# An antibody Fv against a response regulator receiver

A helical surface that mixes methionine and leucine with arginine and glutamate poses a chemical problem: a binder must cover nonpolar atoms without stranding charged groups away from water. The site here is such a surface, on a response regulator receiver from Verrucomicrobiota.

Target sequence: MNTILLVEDDPACAAMLRTALNTFGHQVVLAPDGKQALRLFDPQSMNVAVVDLMMPEMDGMELIMRLQEREPGVRVIAMTGGGRGKPEAYLRMAERLGAVKSLAKPFPLEALRQAVGECLDA

Starting Fv: VH: EVHLVESGGALVKPGGSLKLSCAASGFTLSSYAMSWVRQTPDKRLEWVATILTSEDYTYYPDSVKGQFTISRDNAKNTLYLQMSSLKSEDTAMYYCSIRVQITKDYWGQGTSVTVSS VL: DVLMTQTPLSLPVSLGDQASISCKSSQSFVDSNILILDEWYLQKPGQSPKLLVYKLSGMESGVPDRFSGSGSGTDFTLKISRVEAEDLGTYYCFQMSYTTAAFGGGTKLEIK

All structures and binding outcomes below are computed predictions, not measurements. Numbering is sequential along each chain, not by an antibody scheme. Each mutant is built on the current lead, initially the starting Fv, and compared with it.

## CDR-H2 and the light-chain contacts

Heavy T53->K / light S61->G / light Y98->H is expected to hurt. Heavy T53 hydrogen-bonds to target E95 and the V100 backbone, whereas lysine only grazes the target, perhaps too long for those close bonds. Light G61 gives up packing on target M65. Light H98 keeps its packing only on target A89, and its backbone bond moves from target R96 to R92.

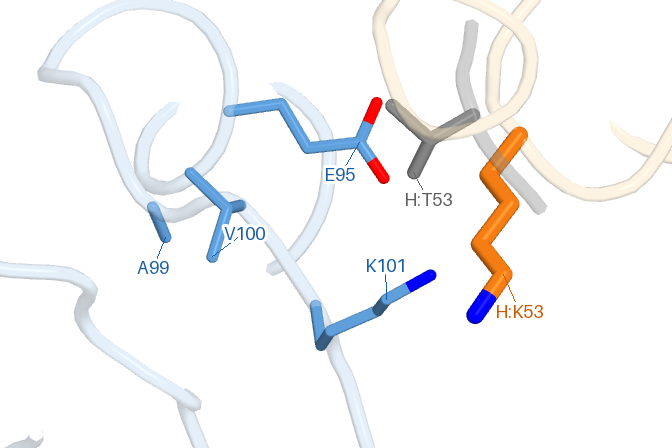
Heavy T53->K near target E95, V100 and K101, with the old side chain gray, the new one orange and target residues blue. These views use one predicted model apiece and draw its polar contacts as dashes; only those that persist from model to model count as bonds in the text.

A large loss of binding is expected from heavy L52->P / light S32->V / light Y54->G, which yields no reliable complex. In the current lead, heavy L52 lies against target R92, E95 and R96, and framework residue light Y54 covers target M65 and bonds to E69. Proline may distort CDR-H2, and glycine leaves nothing of the tyrosine's side chain. Light S32 has no stable contact to lose.

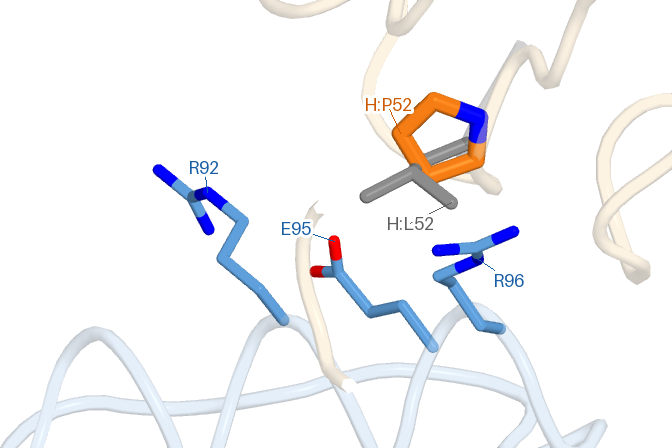
Heavy L52->P beside target R92, E95 and R96.

Heavy Y59->F / light M96->Q is also expected to hurt badly, with no dependable binding mode. Heavy Y59 only brushes target R92, but light M96, in CDR-L3, sits against target M93, R96 and L97. A polar amide may suit that largely greasy spot poorly, though the pair does not separate the two effects.

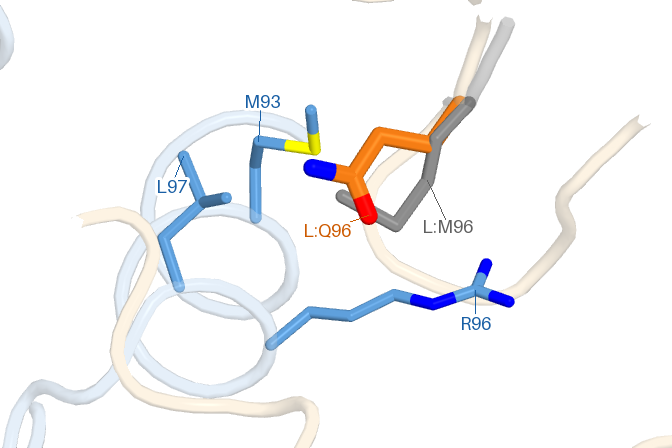
Light M96->Q, laid onto the earlier design's pose, with target M93, R96 and L97.

For heavy S31->R / light L56->N / light S61->E, the expected effect is harmful. Heavy R31, like the serine, makes only glancing contact. In CDR-L2, light L56 and S61 rest on target M61 and M65 respectively, and neither replacement holds a contact; amide and carboxylate groups are plausibly poor partners for methionine. Heavy Y32 also loses its bond to target R75.

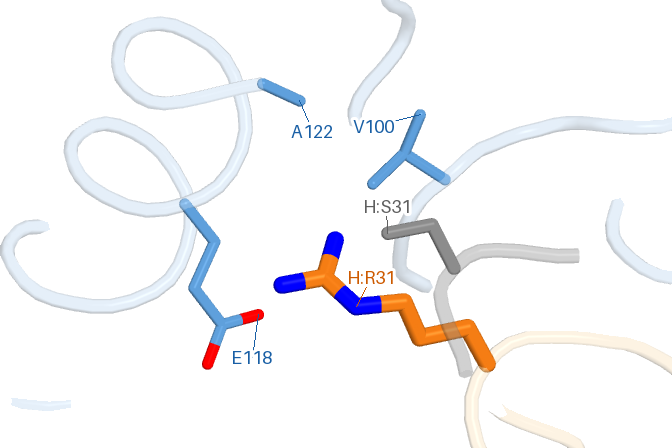
Heavy S31->R with target V100, E118 and A122.

## CDR-H3 and the surface around target R96

Heavy S31->N / heavy Q101->N / light N33->D is expected to help, and becomes the current lead. Heavy N31 packs against target V100, which serine hardly reaches. The shorter amide of heavy N101 stops packing on target P72 but keeps the bond to its backbone and the contact with Q68. Light D33 stays loosely near target K86, a plausible charge match. Heavy T103 gains target E69 while light L37 and M96 shed some packing, so the benefit has no single clear source.

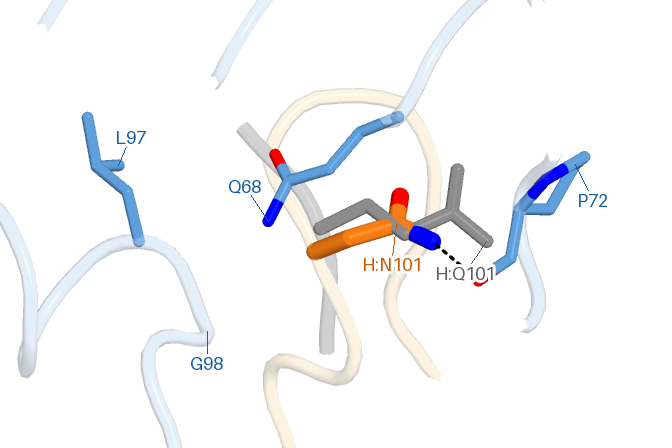
Heavy Q101->N among target Q68, P72, L97 and G98.

Binding is expected to suffer with heavy Y57->I / heavy T103->A / light T100->S. Heavy Y57 packs on and hydrogen-bonds to target E88 and R92; isoleucine, with no hydroxyl, keeps only the R92 packing. Heavy A103 falls short of target E69. Light S100 preserves the backbone bond to target R96, and a new salt bridge from light D31 to target K86 does not make up the difference.

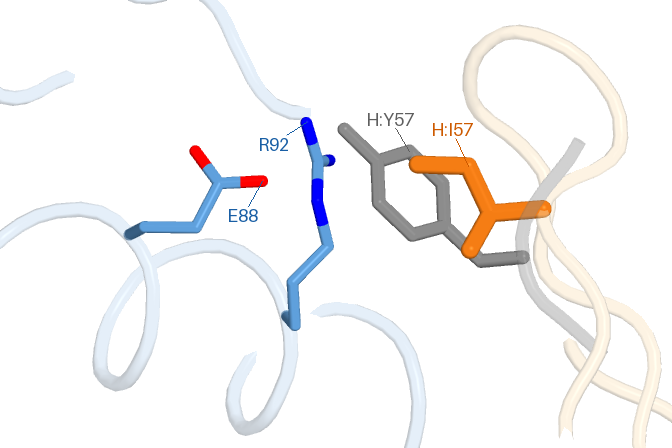
Heavy Y57->I beside target E88 and R92.

Heavy R99->M / light M96->Y / light S97->Y is expected to hurt. Heavy M99 trades packing on target L97 for a backbone bond to R96, and light Y96 adds contact with target M93. However, light Y97 and heavy T50 both lose their bonds to target R96. Adjacent aromatic rings may crowd the space around that arginine.

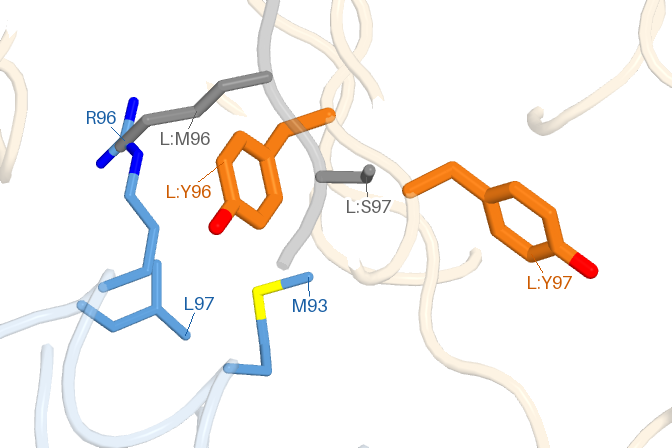
Light M96->Y / light S97->Y with target M93, R96 and L97.

Harm is expected from heavy Y59->F / light Y54->R. Heavy F59 loses a faint touch on target R92. Light Y54 packs on and bonds to target E69, and arginine makes no lasting contact despite its complementary charge. The ring may hold a polar group in place better than a flexible side chain can.

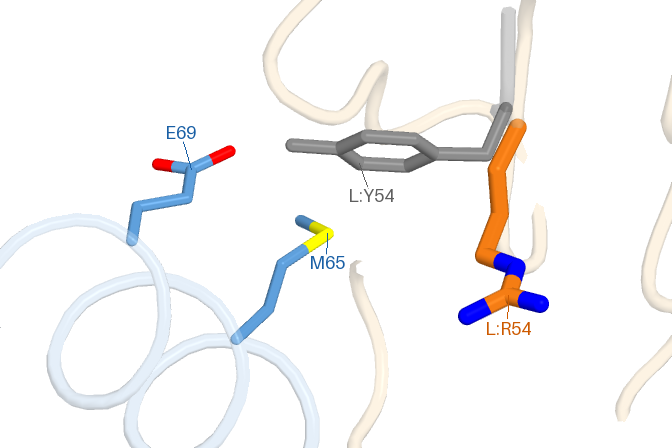
Light Y54->R near target M65 and E69.

Light M59->L / light S97->T is expected to help, and both mutations join the current lead. Light L59 keeps the packing on target E62 and M65 while letting go of D59. Light T97 retains the backbone bond to target R96, and light L37 returns to target L97. The branched side chains may steady an existing fit, although the contacts change little.

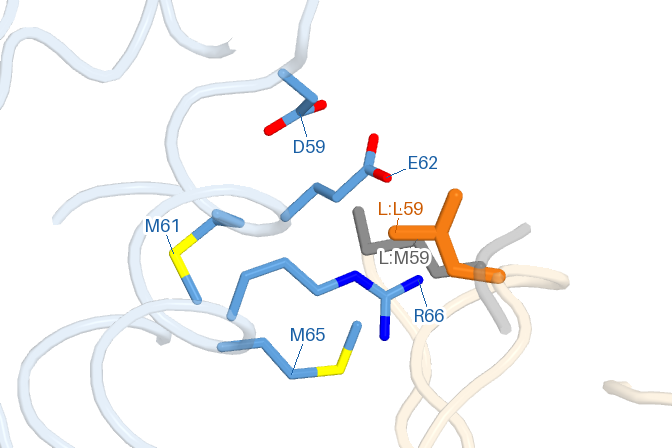
Light M59->L with target D59, M61, E62, M65 and R66.

Heavy T50->L / heavy R99->P is expected to hurt severely, and no convincing pose emerges. Leucine cannot supply the hydrogen bond that heavy T50 makes to target R96. Proline removes the long heavy R99 side chain that rests on target L97, and may bend the base of CDR-H3.

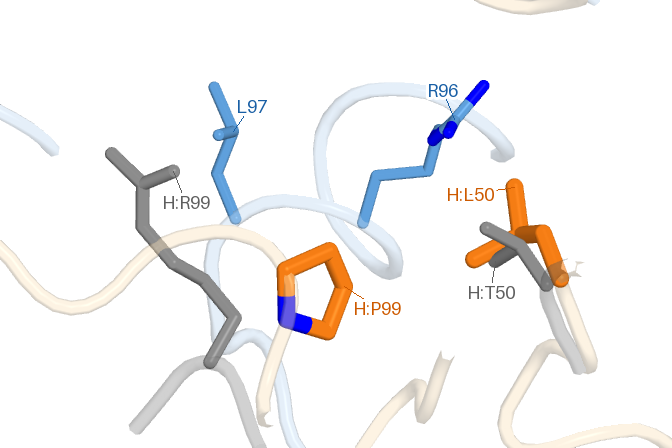
Heavy T50->L / heavy R99->P, laid onto the earlier design's pose, with target R96 and L97.

## The first and second loops of each chain

With heavy Y57->S / light I36->M, binding is again expected to suffer. Serine has a hydroxyl but apparently lacks the reach to replace the tyrosine's bond and packing with target R92. Light M36 skims target M93, as isoleucine does. Heavy T53 also loses its bond to target E95.

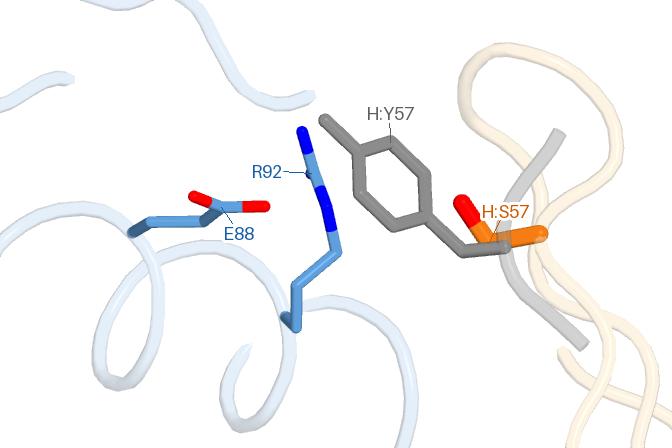
Heavy Y57->S near target E88 and R92.

Heavy N31->G / heavy A33->L / light D33->E is expected to do major harm, leaving the complex without a trustworthy arrangement. Glycine removes the side chain that meets target V100. Heavy A33 already touches target R96, so leucine may be too bulky there. Light E33 lengthens an acid that now lies against target K86.

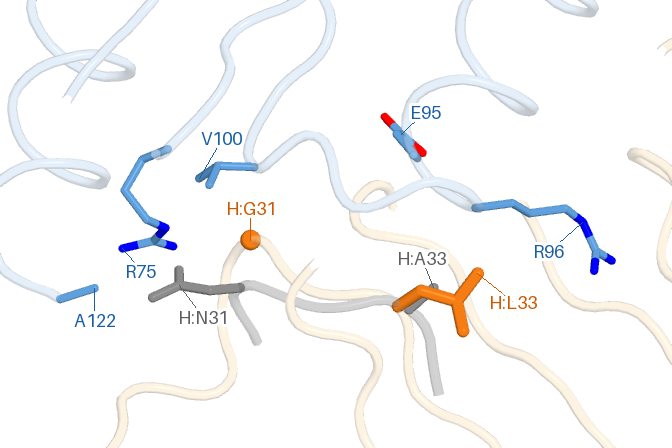
Heavy N31->G / heavy A33->L with target R75, E95, R96 and V100.

Heavy T103->S / light I36->H / light L56->I is expected to hurt. None of the new residues keeps a stable contact: heavy 103 leaves target E69, light 36 leaves the edge of M93, and light 56 leaves M61 and M65. Light Y54 also loses its M65 packing and E69 bond on the target, though light K55 gains a salt bridge to that glutamate. Since isoleucine is as nonpolar as leucine, shape may matter at light 56.

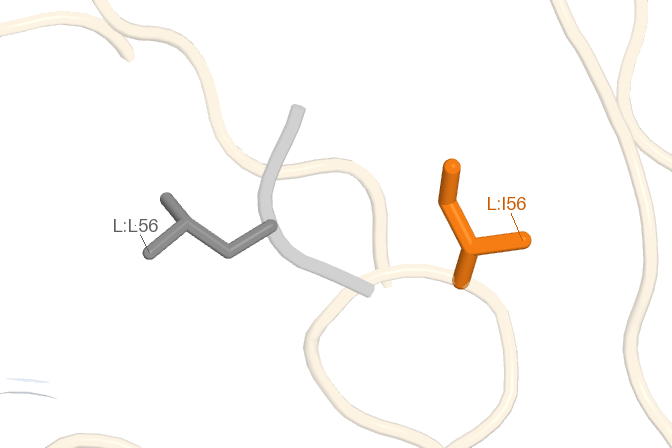
Light L56->I, with the old binder laid onto the new pose and no target residue close enough to draw.

The CDR-H2 mutant heavy S54->L / heavy Y57->M / heavy Y59->W is expected to do harm. Heavy S54 bonds to target E95 through both side chain and backbone, whereas leucine packs on target L91 and A104. Heavy M57 moves to target E88 with no hydrogen bond, and heavy W59 takes over packing on R92. Heavy A33 packing and the heavy T50 bond to target R96 are lost too. The added nonpolar contact seems a poor trade for these polar anchors.

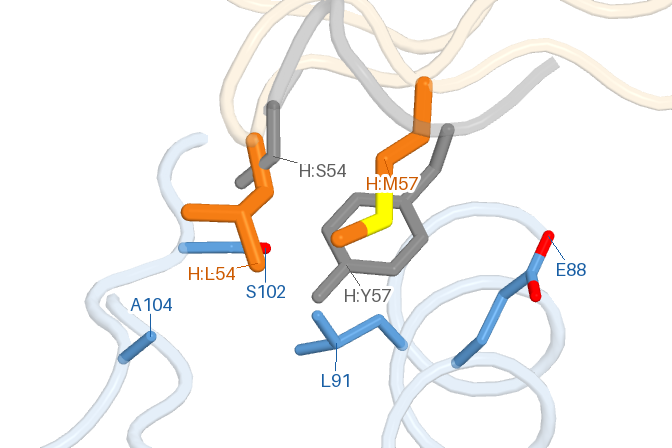
Heavy S54->L / heavy Y57->M, with the old binder laid onto the new pose, near target E88, L91 and A104.

## The third loops and their surroundings

Heavy V100->F / heavy K104->T / light E60->D is expected to help, and is carried forward as the current lead. Heavy F100 only skirts target L97 and G98, heavy 104 has no stable contact before or after, and light D60 keeps the backbone bond to target R66. Heavy T53 gains a backbone bond to target E95, but the mutated residues' own contacts do not explain the improvement.

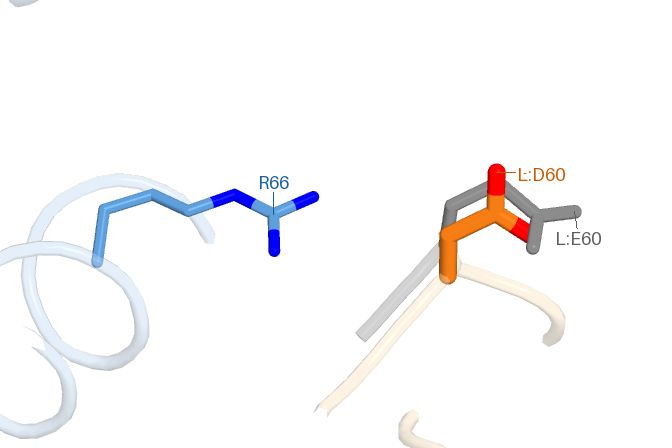
Light E60->D beside target R66.

Heavy Y57->I / heavy T103->L / light Y98->H is expected to hurt. Heavy L103 still meets target E69, and light H98 here keeps the tyrosine's contacts with target A89, R92, M93 and R96. The visible loss is the hydrogen bond from heavy 57 to target R92, which may contribute, as may the smaller ring at light 98.

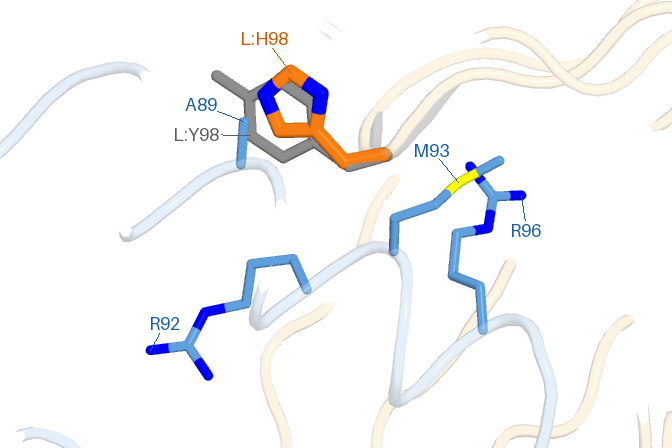
Light Y98->H with target A89, R92, M93 and R96.

Light M96->G / light Y98->H is likewise expected to hurt. Glycine gives up the methionine's packing on target R96, while histidine keeps its packing but loses the backbone bond to that arginine. Heavy T50 also releases target R96, suggesting that the residues around it support one another.

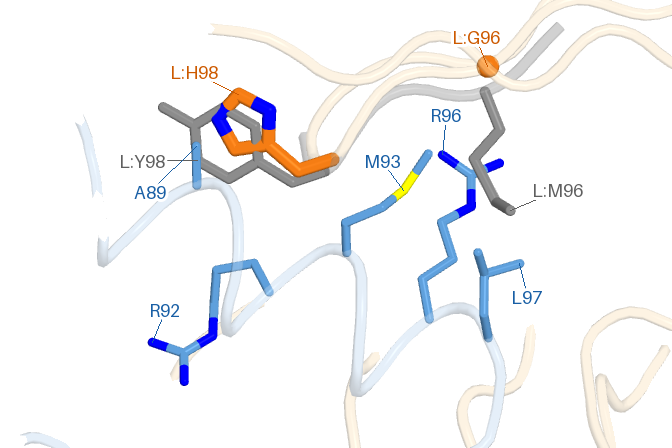
Light M96->G / light Y98->H with target A89, R92, M93, R96 and L97.

## The whole interface

The best design carries heavy S31->N / V100->F / Q101->N / K104->T and light N33->D / M59->L / E60->D / S97->T. It is predicted to bind far better than the starting Fv, with a confidently modelled interface.

Final Fv: VH: EVHLVESGGALVKPGGSLKLSCAASGFTLSNYAMSWVRQTPDKRLEWVATILTSEDYTYYPDSVKGQFTISRDNAKNTLYLQMSSLKSEDTAMYYCSIRFNITTDYWGQGTSVTVSS VL: DVLMTQTPLSLPVSLGDQASISCKSSQSFVDSDILILDEWYLQKPGQSPKLLVYKLSGLDSGVPDRFSGSGSGTDFTLKISRVEAEDLGTYYCFQMTYTTAAFGGGTKLEIK

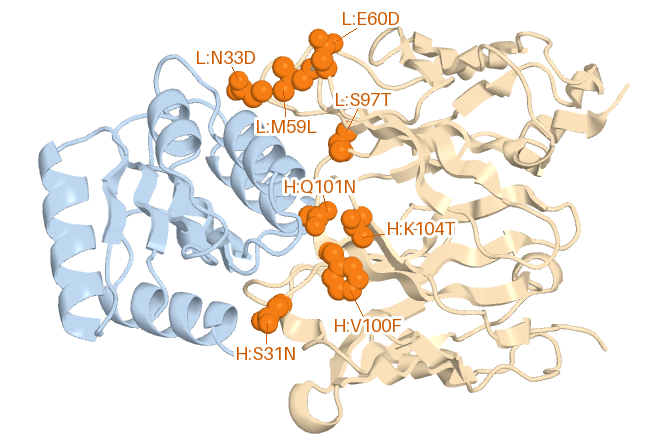
The final complex, with the target pale blue, the binder pale orange and side chains that differ from the start as orange spheres.

The predictions favor a close enclosure of target R96: small residues at heavy A33 and T50, the latter offering a hydroxyl, packing from heavy L52 and light M96, and backbone bonds from light T97, Y98 and T100. Nearby, they favor short hydroxyl side chains at heavy 53 and 54 for target E95, and tyrosines at heavy 57 and light 98 for target R92.

Target M61, M65 and M93 suit nonpolar cover from light L35, L56 and L59 and heavy I102, while light Y54 both covers target M65 and bonds to E69. Heavy R99 and I102 hold target L97. At the rim, asparagines at heavy 31 and 101 meet target V100 and P72, heavy Y32 bonds to target R75, and light D31 pairs with target K86.

Because every mutant combines mutations, these preferences remain inferences. The predictions favor avoiding proline at the heavy-chain contacts, extra bulk beside target R96, polar replacements against the methionines, and loss of the hydroxyls that reach target E69, R92, E95 and R96.